# Antibody replacements against a Reichenbachiella response regulator

The target is a response regulator from Reichenbachiella sp. ABR2-5, possibly just one domain of it.

Target sequence: MRVLIVDDSVYSIALIGLIVKRKGHEVVGETKNGEEAAAMIKELKPDIVTLDNMLNDIDGTDVLAKLEGDFNPNQFIVISGSYEESVLAEYKKFGITRFLKKPFEPQELEEALEKAAGSLLTK

Starting antibody Fv, numbered sequentially along each chain (H: heavy, L: light; target residues have no prefix): VH: QVQLKQSGPGLVAPSQSLSITCTVSGFSPLYYGVSWVRQPPGKGLEWLGVIFVDVPEQYNSALKSRLTISKDNSKSQVFLKMNSLQSEDTARYYCASSYFDGITGFYWGQGTSVTVSA VL: DVLMTQSPLSLPVSLGDQASISCRSSQSLSDRRGLAKLEWYLQKPGQSPKLLIYKSTNLASGVPNRFSGSGSGTDFTLKISRVEAEDLGVYYCFQSQHEPKTFGGGTKLEIK

Here is the predicted structure of the unmutated complex.
């Protein structure tokens, strides 16, 4: 699977990238900025996007809004330090069902990647 | 279960180099970071630097020219090297496990007492 | 570098008292949502530091709930609701929002 990593932390990008590569996937891009992320999704057409809820410039929900419905919600794993119901509800309006809480153990992301990859192959 | 065991010299001559090894068990330094901290006698804690995954190491700005942090993932070891030691570098040196941004010292080594004597 | 200023430098207490320790930073430690990368450590005599609180308000594993952290921006507080003998030692705040990461100068919690 081709994976785009969107996160404002250099440490999170490095850890996620290592896990993605060790599970046999490819990192096709990385960015800390949500505006850049929206453009990269359109240009690179990744299979999976790991999307931080809070980015340097805008929120993860703003990235999804900028795609104007031209995305498959099943491609997204939203990663957040916050699990507030209001934040989760906003993502659910976009059809997002995959969430991962920071801090996470490596196995939790491995499982999320495996589930996302399996879902995409069956659809 | 998580342990950080430190080894290294206790006495160092002025202008010489310090090398301390932090051997980690209970987690892999492949996925986790290690920070280094020192404490001069009777004084507070001073952060020295961190190594995390494949991110370029970060160092205390005043000490950066004299510090090197490195690791050997296969041996679960993290190394601190400090050059050109002087008397003000006398301190207890600690390694500590790091986990993501905002969790810097989850588990600590026992510390290595280093004396720089003329 | 971000300067971290703790007050008081020494805090004498009787067992059972409430204790409050202040930490101020020279720059904001908060992100756009007010979450701050501020940690609190306790160092007992002859021991390594022990993490008490991370991200300003989160108790580390095994830390009693008589400890609490609060604050945002540049002003942070550690509170102990009922001081016990095992709580005596030096408390340090630590910021990891800005490079290089920096400690506060310490606050000694002692009997009297």
């Amino acid at each position: 699977m081709r994976v785009l990593i969107v996160d404002d932390s250099v440490y999170s990008i490095a850890l996620i990238g290592l896990i993605v590569k060790r599970k046999g996937h490819e990192v096709v891009g990385e960015t800390k900025n949500g505006e850049e992320a929206a453009a990269m999704i359109k240009e690179l057409k990744p299979d999976i996007v790991t999307l931080d809820n809070m980015l340097n410039d805008i929120d993860g929900t703003d990235v999804l809004a900028k795609l104007e419905g031209d995305f498959n919600p099943n491609q997204f794993i939203v990663i957040s330090g916050s699990y507030e119901e209001s934040v989760l509800a906003e993502y659910k309006k976009f059809g997002i069902t995959r969430f991962l809480k920071k801090p996470f153990e490596p196995q939790e992301l491995e499982e999320a990647l495996e589930k996302a990859a399996g879902s995409l192959l069956t659809k | 279960q998580v342990q950080l065991k430190q080894s290294g010299p206790g006495l160092v001559a002025p202008s010489q180099s310090l090398s301390i090894t932090c051997t980690v068990s209970g987690f892999s330094p492949l996925y986790y970071g290690v920070s280094w901290v020192r404490q001069p006698p009777g004084k507070g804690l001073e952060w020295l630097g961190v190594i995390f995954v494949d991110v370029p190491e970060q160092y205390n700005s005043a000490l950066k020219s004299r510090l090197t942090i490195s690791k050997d993932n296969s041996k679960s070891q993290v190394f601190l090297k400090m050059n050109s030691l002087q008397s003000e570098d006398t301190a207890r040196y600690y390694c500590a496990s790091s986990y993501f941004d905002g969790i810097t010292g989850f588990y600590w080594g026992q510390g290595t007492s280093v004396t720089v004597s003329a | 570098d971000v300067l971290m200023t703790q007050s008081p430098l020494s805090l004498p207490v009787s067992l059972g008292d409430q204790a409050s320790i202040s930490c101020r930073s020279s720059q904001s430690l908060s992100d756009r949502r007010g979450l701050a990368k501020l940690e609190w450590y306790l160092q007992k005599p002859g021991q390594s530091p022990k993490l008490l609180i991370y991200k300003s308000t989160n108790l580390a594993s095994g830390v009693p709930n008589r400890f609490s952290g609060s604050g945002s921006g540049t002003d942070f507080t550690l509170k102990i609701s009922r001081v016990e003998a095992e709580d005596l030692g030096v408390y340090y705040c630590f910021q990891s929002q800005h490079e290089p990461k920096t400690f506060g100068g310490g606050t000694k919690l002692e009997i009297k």

All structures and binding outcomes here are computed predictions, not measurements.

## L:R33K and L:K101H

The mutant bearing R to K at position L:33 and K to H at position L:101 is predicted to perform like the starting design, which remains the working design. In CDR-L1, lysine reproduces arginine's packing on M54 and salt bridge to D59, so either cation seems to serve. L:101 only grazes Y11, before and after.

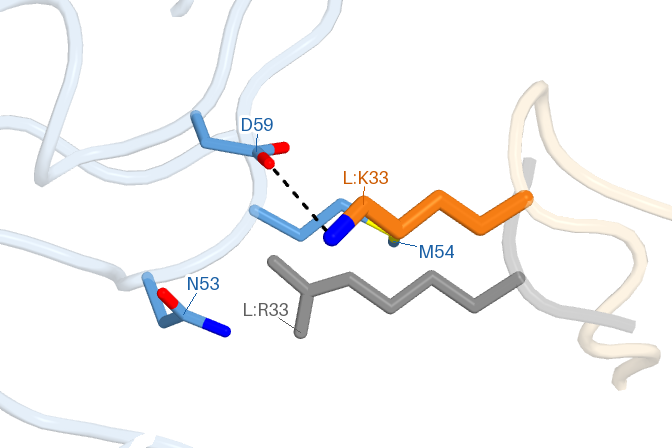
L:R33K near M54 and D59, with the old side chain gray, the new one orange and target residues blue. These views use one predicted model apiece and draw its polar contacts as dashes; only those that persist from model to model count as bonds in the text.

## H:F100G and H:G102E

Relative to the working design, F to G at position H:100 with G to E at position H:102 is expected to bind better. Both are carried forward. CDR-H3 gives up the phenyl ring that lay against L15, K102, P103 and F104, but H:E102 now packs on K102 and P103, and H:Y99 reaches L15. Neighbours apparently take over much of the ring's work.

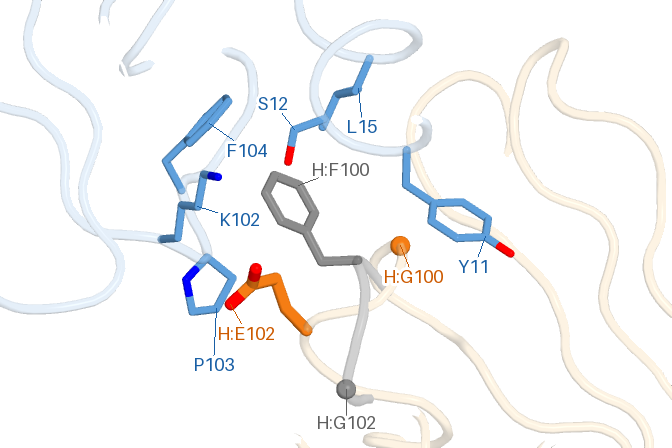
H:F100G and H:G102E with Y11, L15, K102, P103 and F104.

## H:F52W, H:G100N and L:Y54W

Once F to W at position H:52, G to N at position H:100 and Y to W at position L:54 are introduced, the modelled interaction weakens. H:W52 keeps Y11 but loses L15, and framework residue L:W54 leaves P103 for G81 and K102. H:N100 gains a hydrogen bond to S12, but the pose shifts, H:Y99 loses its bond to the F104 backbone, and H:E102 approaches the like-charged D8. The added bulk may prevent the earlier fit.

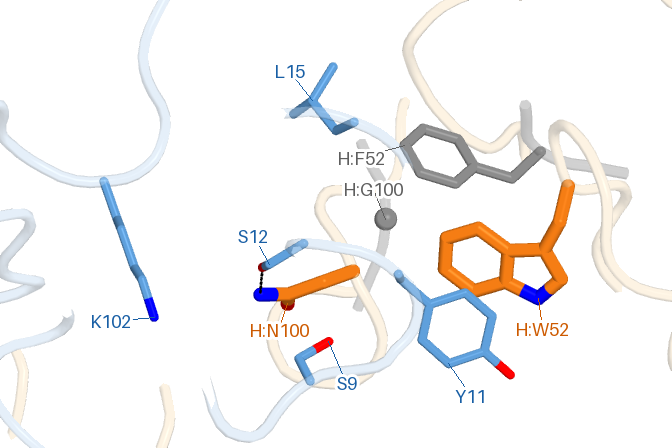
H:G100N and H:F52W with S9, Y11, S12, L15 and K102.

## H:Y31E and H:Q58R

The mutant bearing Y to E at position H:31 and Q to R at position H:58 is predicted to engage the target far less tightly than the working design. No reliable pose emerges. In CDR-H1, H:Y31 packed against L15, L18, I19, R22 and P106 and hydrogen-bonded to R22, while H:Q58 bonded to Y11. A carboxylate probably suits the tyrosine's largely hydrophobic site poorly, though the arginine may contribute.

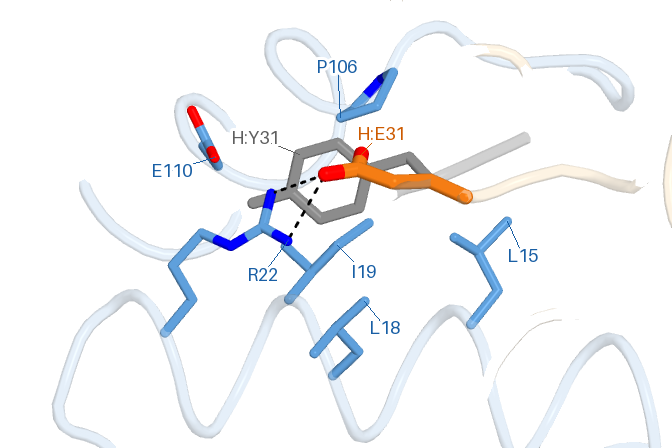
H:Y31E with L15, L18, I19, R22 and P106.

## H:L30Y and H:V53I

For L to Y at position H:30 with V to I at position H:53, the prediction is greatly reduced binding. Leucine rested on L18 and R22, whereas tyrosine only brushes L18. In CDR-H2, H:I53 extends valine's contact with A14 to L15 and L18, though H:F52 loses L15. Lost packing at H:30 is a plausible cause.

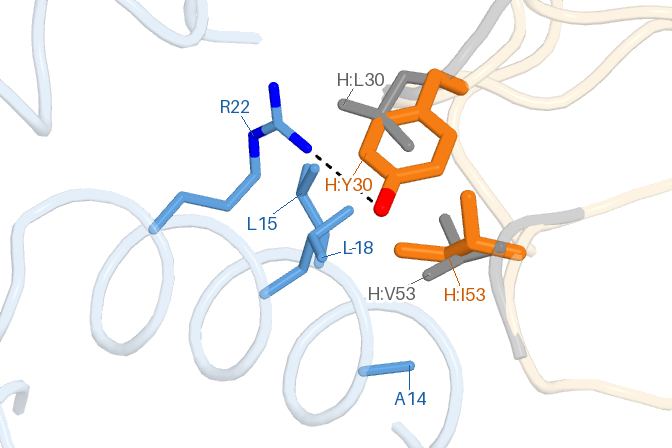
H:V53I and H:L30Y with A14, L15, L18 and R22.

## H:Y31L, H:V55G and L:L38I

The mutant bearing Y to L at position H:31, V to G at position H:55 and L to I at position L:38 falls far short of the working design in predicted binding. The model cannot place it with confidence. Leucine lacks tyrosine's reach and hydroxyl, and glycine removes the side chain that packed on Y11. L:L38 had no steady contact, so I suspect the heavy-chain replacements.

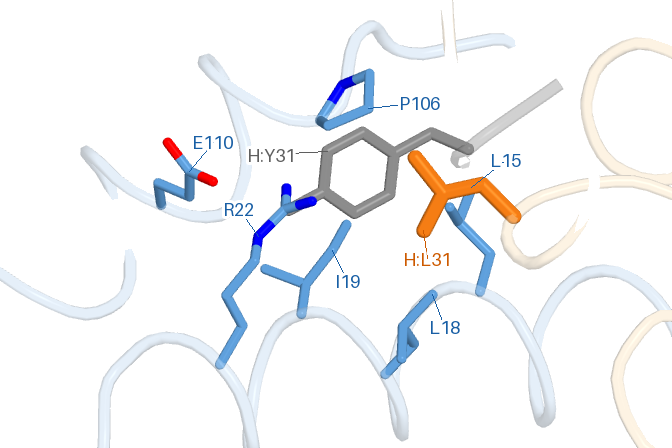
H:Y31L with L15, L18, I19, R22 and P106.

## H:Q58L, H:E102L and L:H98K

Relative to the working design, Q to L at position H:58, E to L at position H:102 and H to K at position L:98 together are expected to bind better. All are kept. H:L102 packs on K102 and P103 as glutamate did, suggesting that the charge was unnecessary. H:L58 trades a hydrogen bond to Y11 for a glancing touch, and L:98 makes no steady contact either way. The contacts do not clearly explain the gain.

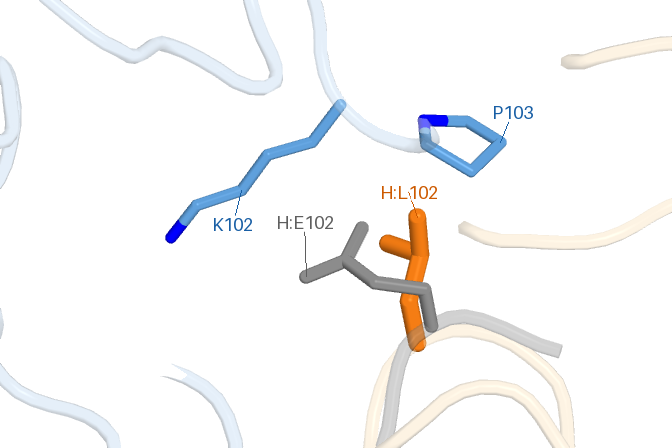
H:E102L with K102 and P103.

## H:Y31D, H:V53L and L:D31L

With Y to D at position H:31, V to L at position H:53 and D to L at position L:31, the computed interaction weakens sharply. H:D31 forms a salt bridge to R22 and keeps P106, but abandons L15, L18 and I19. H:L53 exchanges L18 for L15, H:L30 comes away from L18 and R22, and both L:31 and L:R33 lose M54. An ion pair seems poor compensation for so much nonpolar packing.

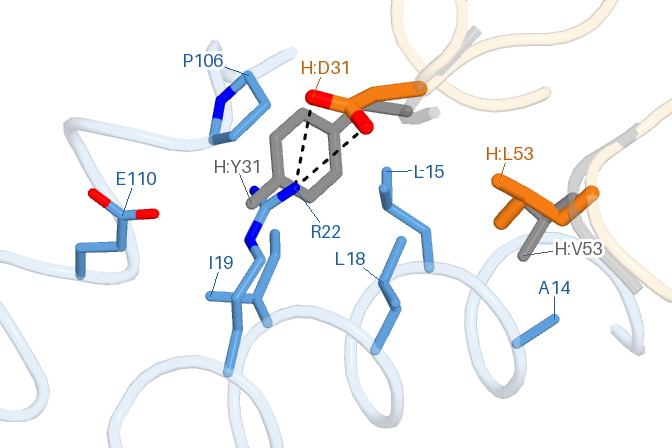
H:Y31D and H:V53L with A14, L15, L18, I19, R22 and P106.

## H:V55E, L:R32W and L:Y54F

The mutant bearing V to E at position H:55, R to W at position L:32 and Y to F at position L:54 is predicted to hold the target much less tightly than the working design. Its placement is uncertain. L:R32 packed on M54, D57 and I58, bonded to the L55 and I58 backbone and paired with D59, a network tryptophan is unlikely to reproduce. The other replacements put a charge where valine met Y11 and remove a hydroxyl from the ring on P103.

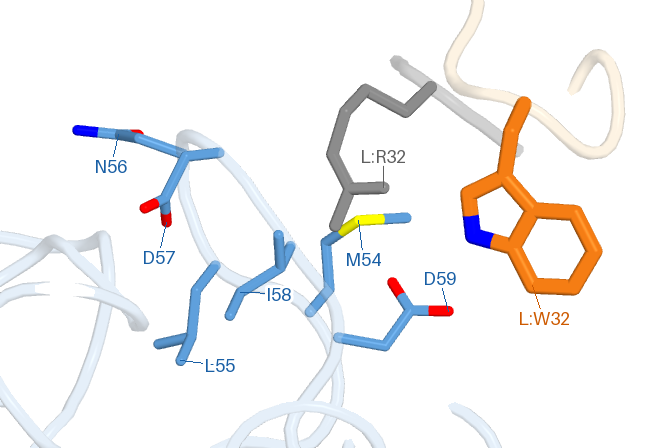
L:R32W laid onto the earlier design's pose, with target residues M54 through D59.

## H:D54N, H:V55G and L:R33K

The prediction for D to N at position H:54, V to G at position H:55 and R to K at position L:33 is a large loss of binding. Lysine again holds M54 and D59, and H:N54 picks up A14. Glycine loses Y11, however, while H:L30 releases L18 and R22 and H:Y32 loses its hydrogen bond to E105. Altering CDR-H2 may unsettle neighbouring CDR-H1.

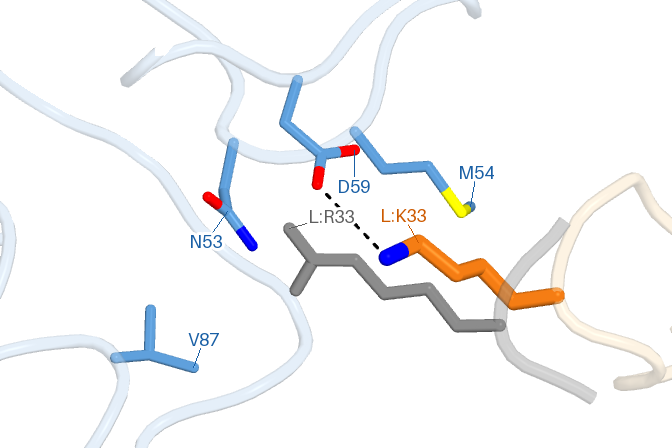
L:R33K with N53, M54, D59 and V87.

## H:L30T, H:D54N and L:D31E

The mutant bearing L to T at position H:30, D to N at position H:54 and D to E at position L:31 underperforms the working design in the model. Threonine only skims L18 and R22, asparagine just reaches A14 and L18, and L:E31 loses aspartate's faint touch on M54. As with tyrosine, the replacement at H:30 seems to fit less well than leucine.

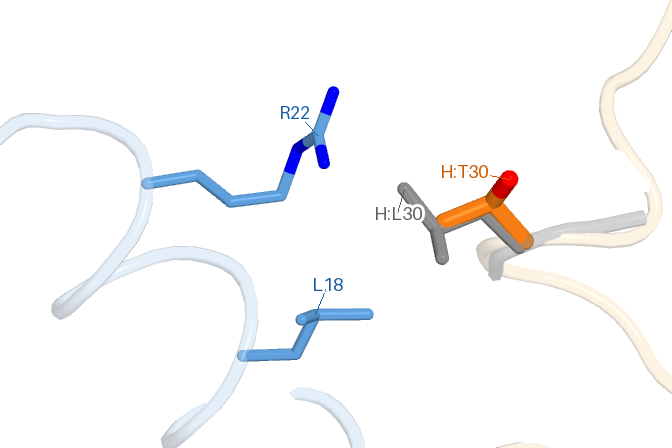
H:L30T with L18 and R22.

## H:L30F, H:F52L and H:V55N

Relative to the working design, L to F at position H:30, F to L at position H:52 and V to N at position H:55 together are expected to bind far worse. There is no dependable pose to inspect. The original side chains covered Y11, L15, L18 and R22 along one helix, and changing their shape and polarity together probably spoils that fit.

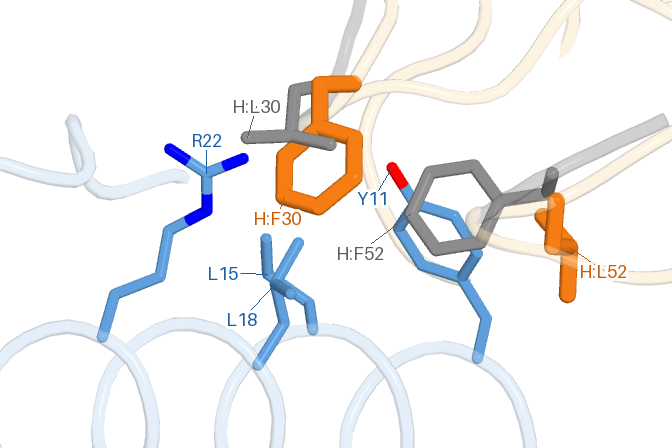
H:F52L and H:L30F with Y11, L15, L18 and R22.

## H:Y31E, H:V55D and L:R32Y

Once Y to E at position H:31, V to D at position H:55 and R to Y at position L:32 are introduced, the predicted interaction becomes much weaker. The model finds no convincing arrangement. Acids replace side chains that packed on the Y11 to R22 helix, and D59 loses its arginine partner. Any of these could be responsible.

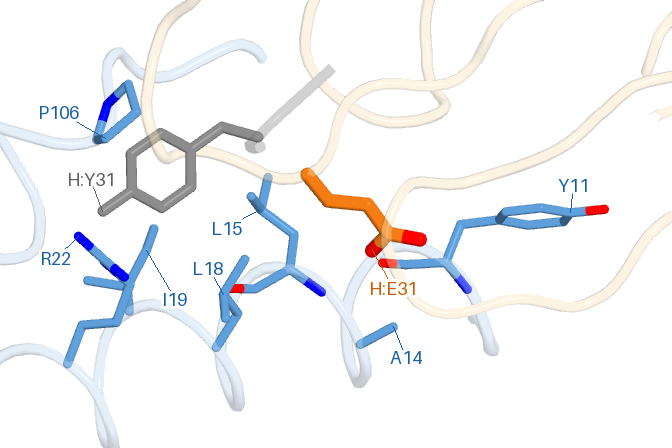
H:Y31E laid onto the earlier design's pose, with L15, L18, I19, R22 and P106.

## H:V53I, L:R33K and L:K101H

The mutant bearing V to I at position H:53, R to K at position L:33 and K to H at position L:101 is predicted to engage the target more tightly, and becomes the working design. H:I53 adds L15 to valine's A14 and L18, L:K33 keeps M54 and D59, and L:101 has no steady contact. In CDR-H3, H:Y99 gains P106, H:I103 gains P103 and H:L102 moves from K102 to Y11, while H:Y32 loses its bond to E105.

The light-chain pair was neutral on the starting design, so isoleucine is the likely contributor. That also points to H:Y30 as the trouble in the earlier isoleucine mutant, although the backgrounds differ.

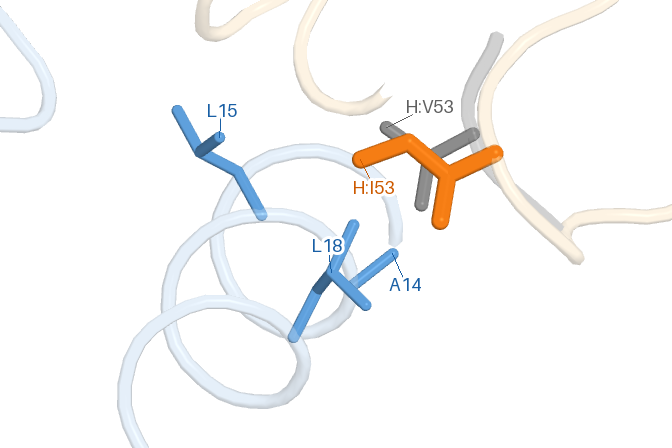
H:V53I with A14, L15 and L18.

## H:S98H and H:T104L

For S to H at position H:98 with T to L at position H:104, the model predicts a steep drop in binding. Neither position steadily touches the target, before or after. H:Y99, however, loses L15 and its bond to the F104 backbone, bonding to E105 instead. The larger side chains probably act indirectly, by reshaping CDR-H3.

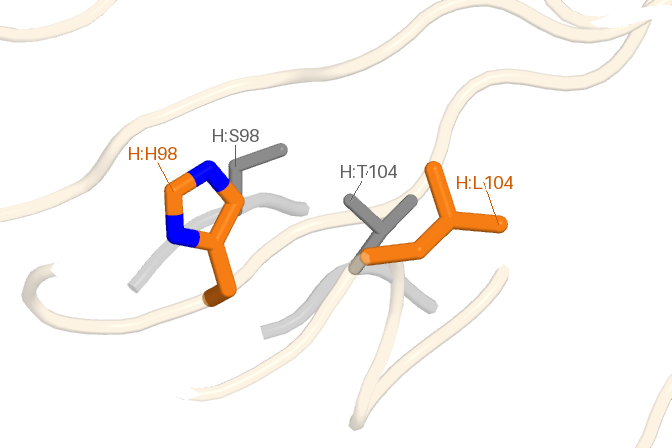
Close-up of H:S98H and H:T104L, with no target residue near enough to draw.

## H:F52I, H:V55T and H:L58F

The mutant bearing F to I at position H:52, V to T at position H:55 and L to F at position H:58 is predicted to perform far below the working design. No trustworthy pose results. Isoleucine removes the ring that lay on Y11 and L15, threonine brings a hydroxyl to where valine met V10 and Y11, and phenylalanine adds bulk nearby. Their separate effects are unresolved.

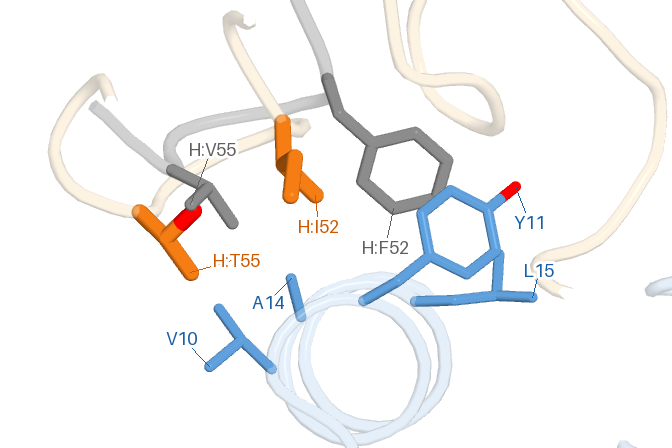
H:V55T and H:F52I with V10, Y11, A14 and L15.

## The resulting design and what the target wants

The best design carries H:I53, H:L58, H:G100, H:L102, L:K33, L:K98 and L:H101. It is predicted to bind far better than the start, with a confidently modelled interface.

Final sequence: VH: QVQLKQSGPGLVAPSQSLSITCTVSGFSPLYYGVSWVRQPPGKGLEWLGVIFIDVPELYNSALKSRLTISKDNSKSQVFLKMNSLQSEDTARYYCASSYGDLITGFYWGQGTSVTVSA VL: DVLMTQSPLSLPVSLGDQASISCRSSQSLSDRKGLAKLEWYLQKPGQSPKLLIYKSTNLASGVPNRFSGSGSGTDFTLKISRVEAEDLGVYYCFQSQKEPHTFGGGTKLEIK

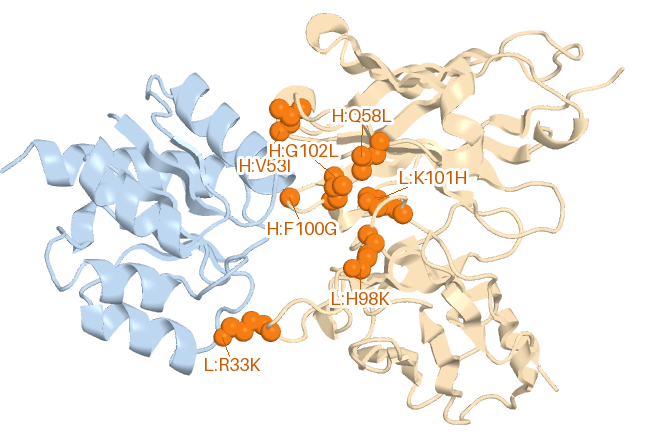
The whole final complex, with the target pale blue, the binder pale orange and side chains that differ from the start as orange spheres.

The predictions favor closely fitted hydrophobic side chains along the helix from V10 to R22: tyrosine at H:31, leucine at H:30, phenylalanine at H:52, isoleucine at H:53 and valine at H:55. Every mutant altering H:30, H:31, H:52 or H:55 fares worse, though always with other replacements present.

In CDR-H3, they favor H:Y99 lying on L15, P103 and P106 and bonded to the F104 backbone, with glycine at H:100 and leucine at H:102. H:D101 supplies hydrogen bonds to S9 and S12 and a salt bridge to K102, despite nearby D7. The loop from M54 to D59 appears to want cations: arginine at L:32 for its backbone bonds and salt bridge, and lysine or arginine at L:33.

The predictions argue against acids or smaller side chains at H:31 and H:55, aromatic rings at H:30 and L:32, and added bulk at both H:98 and H:104, even though that pair makes no steady contact with the target.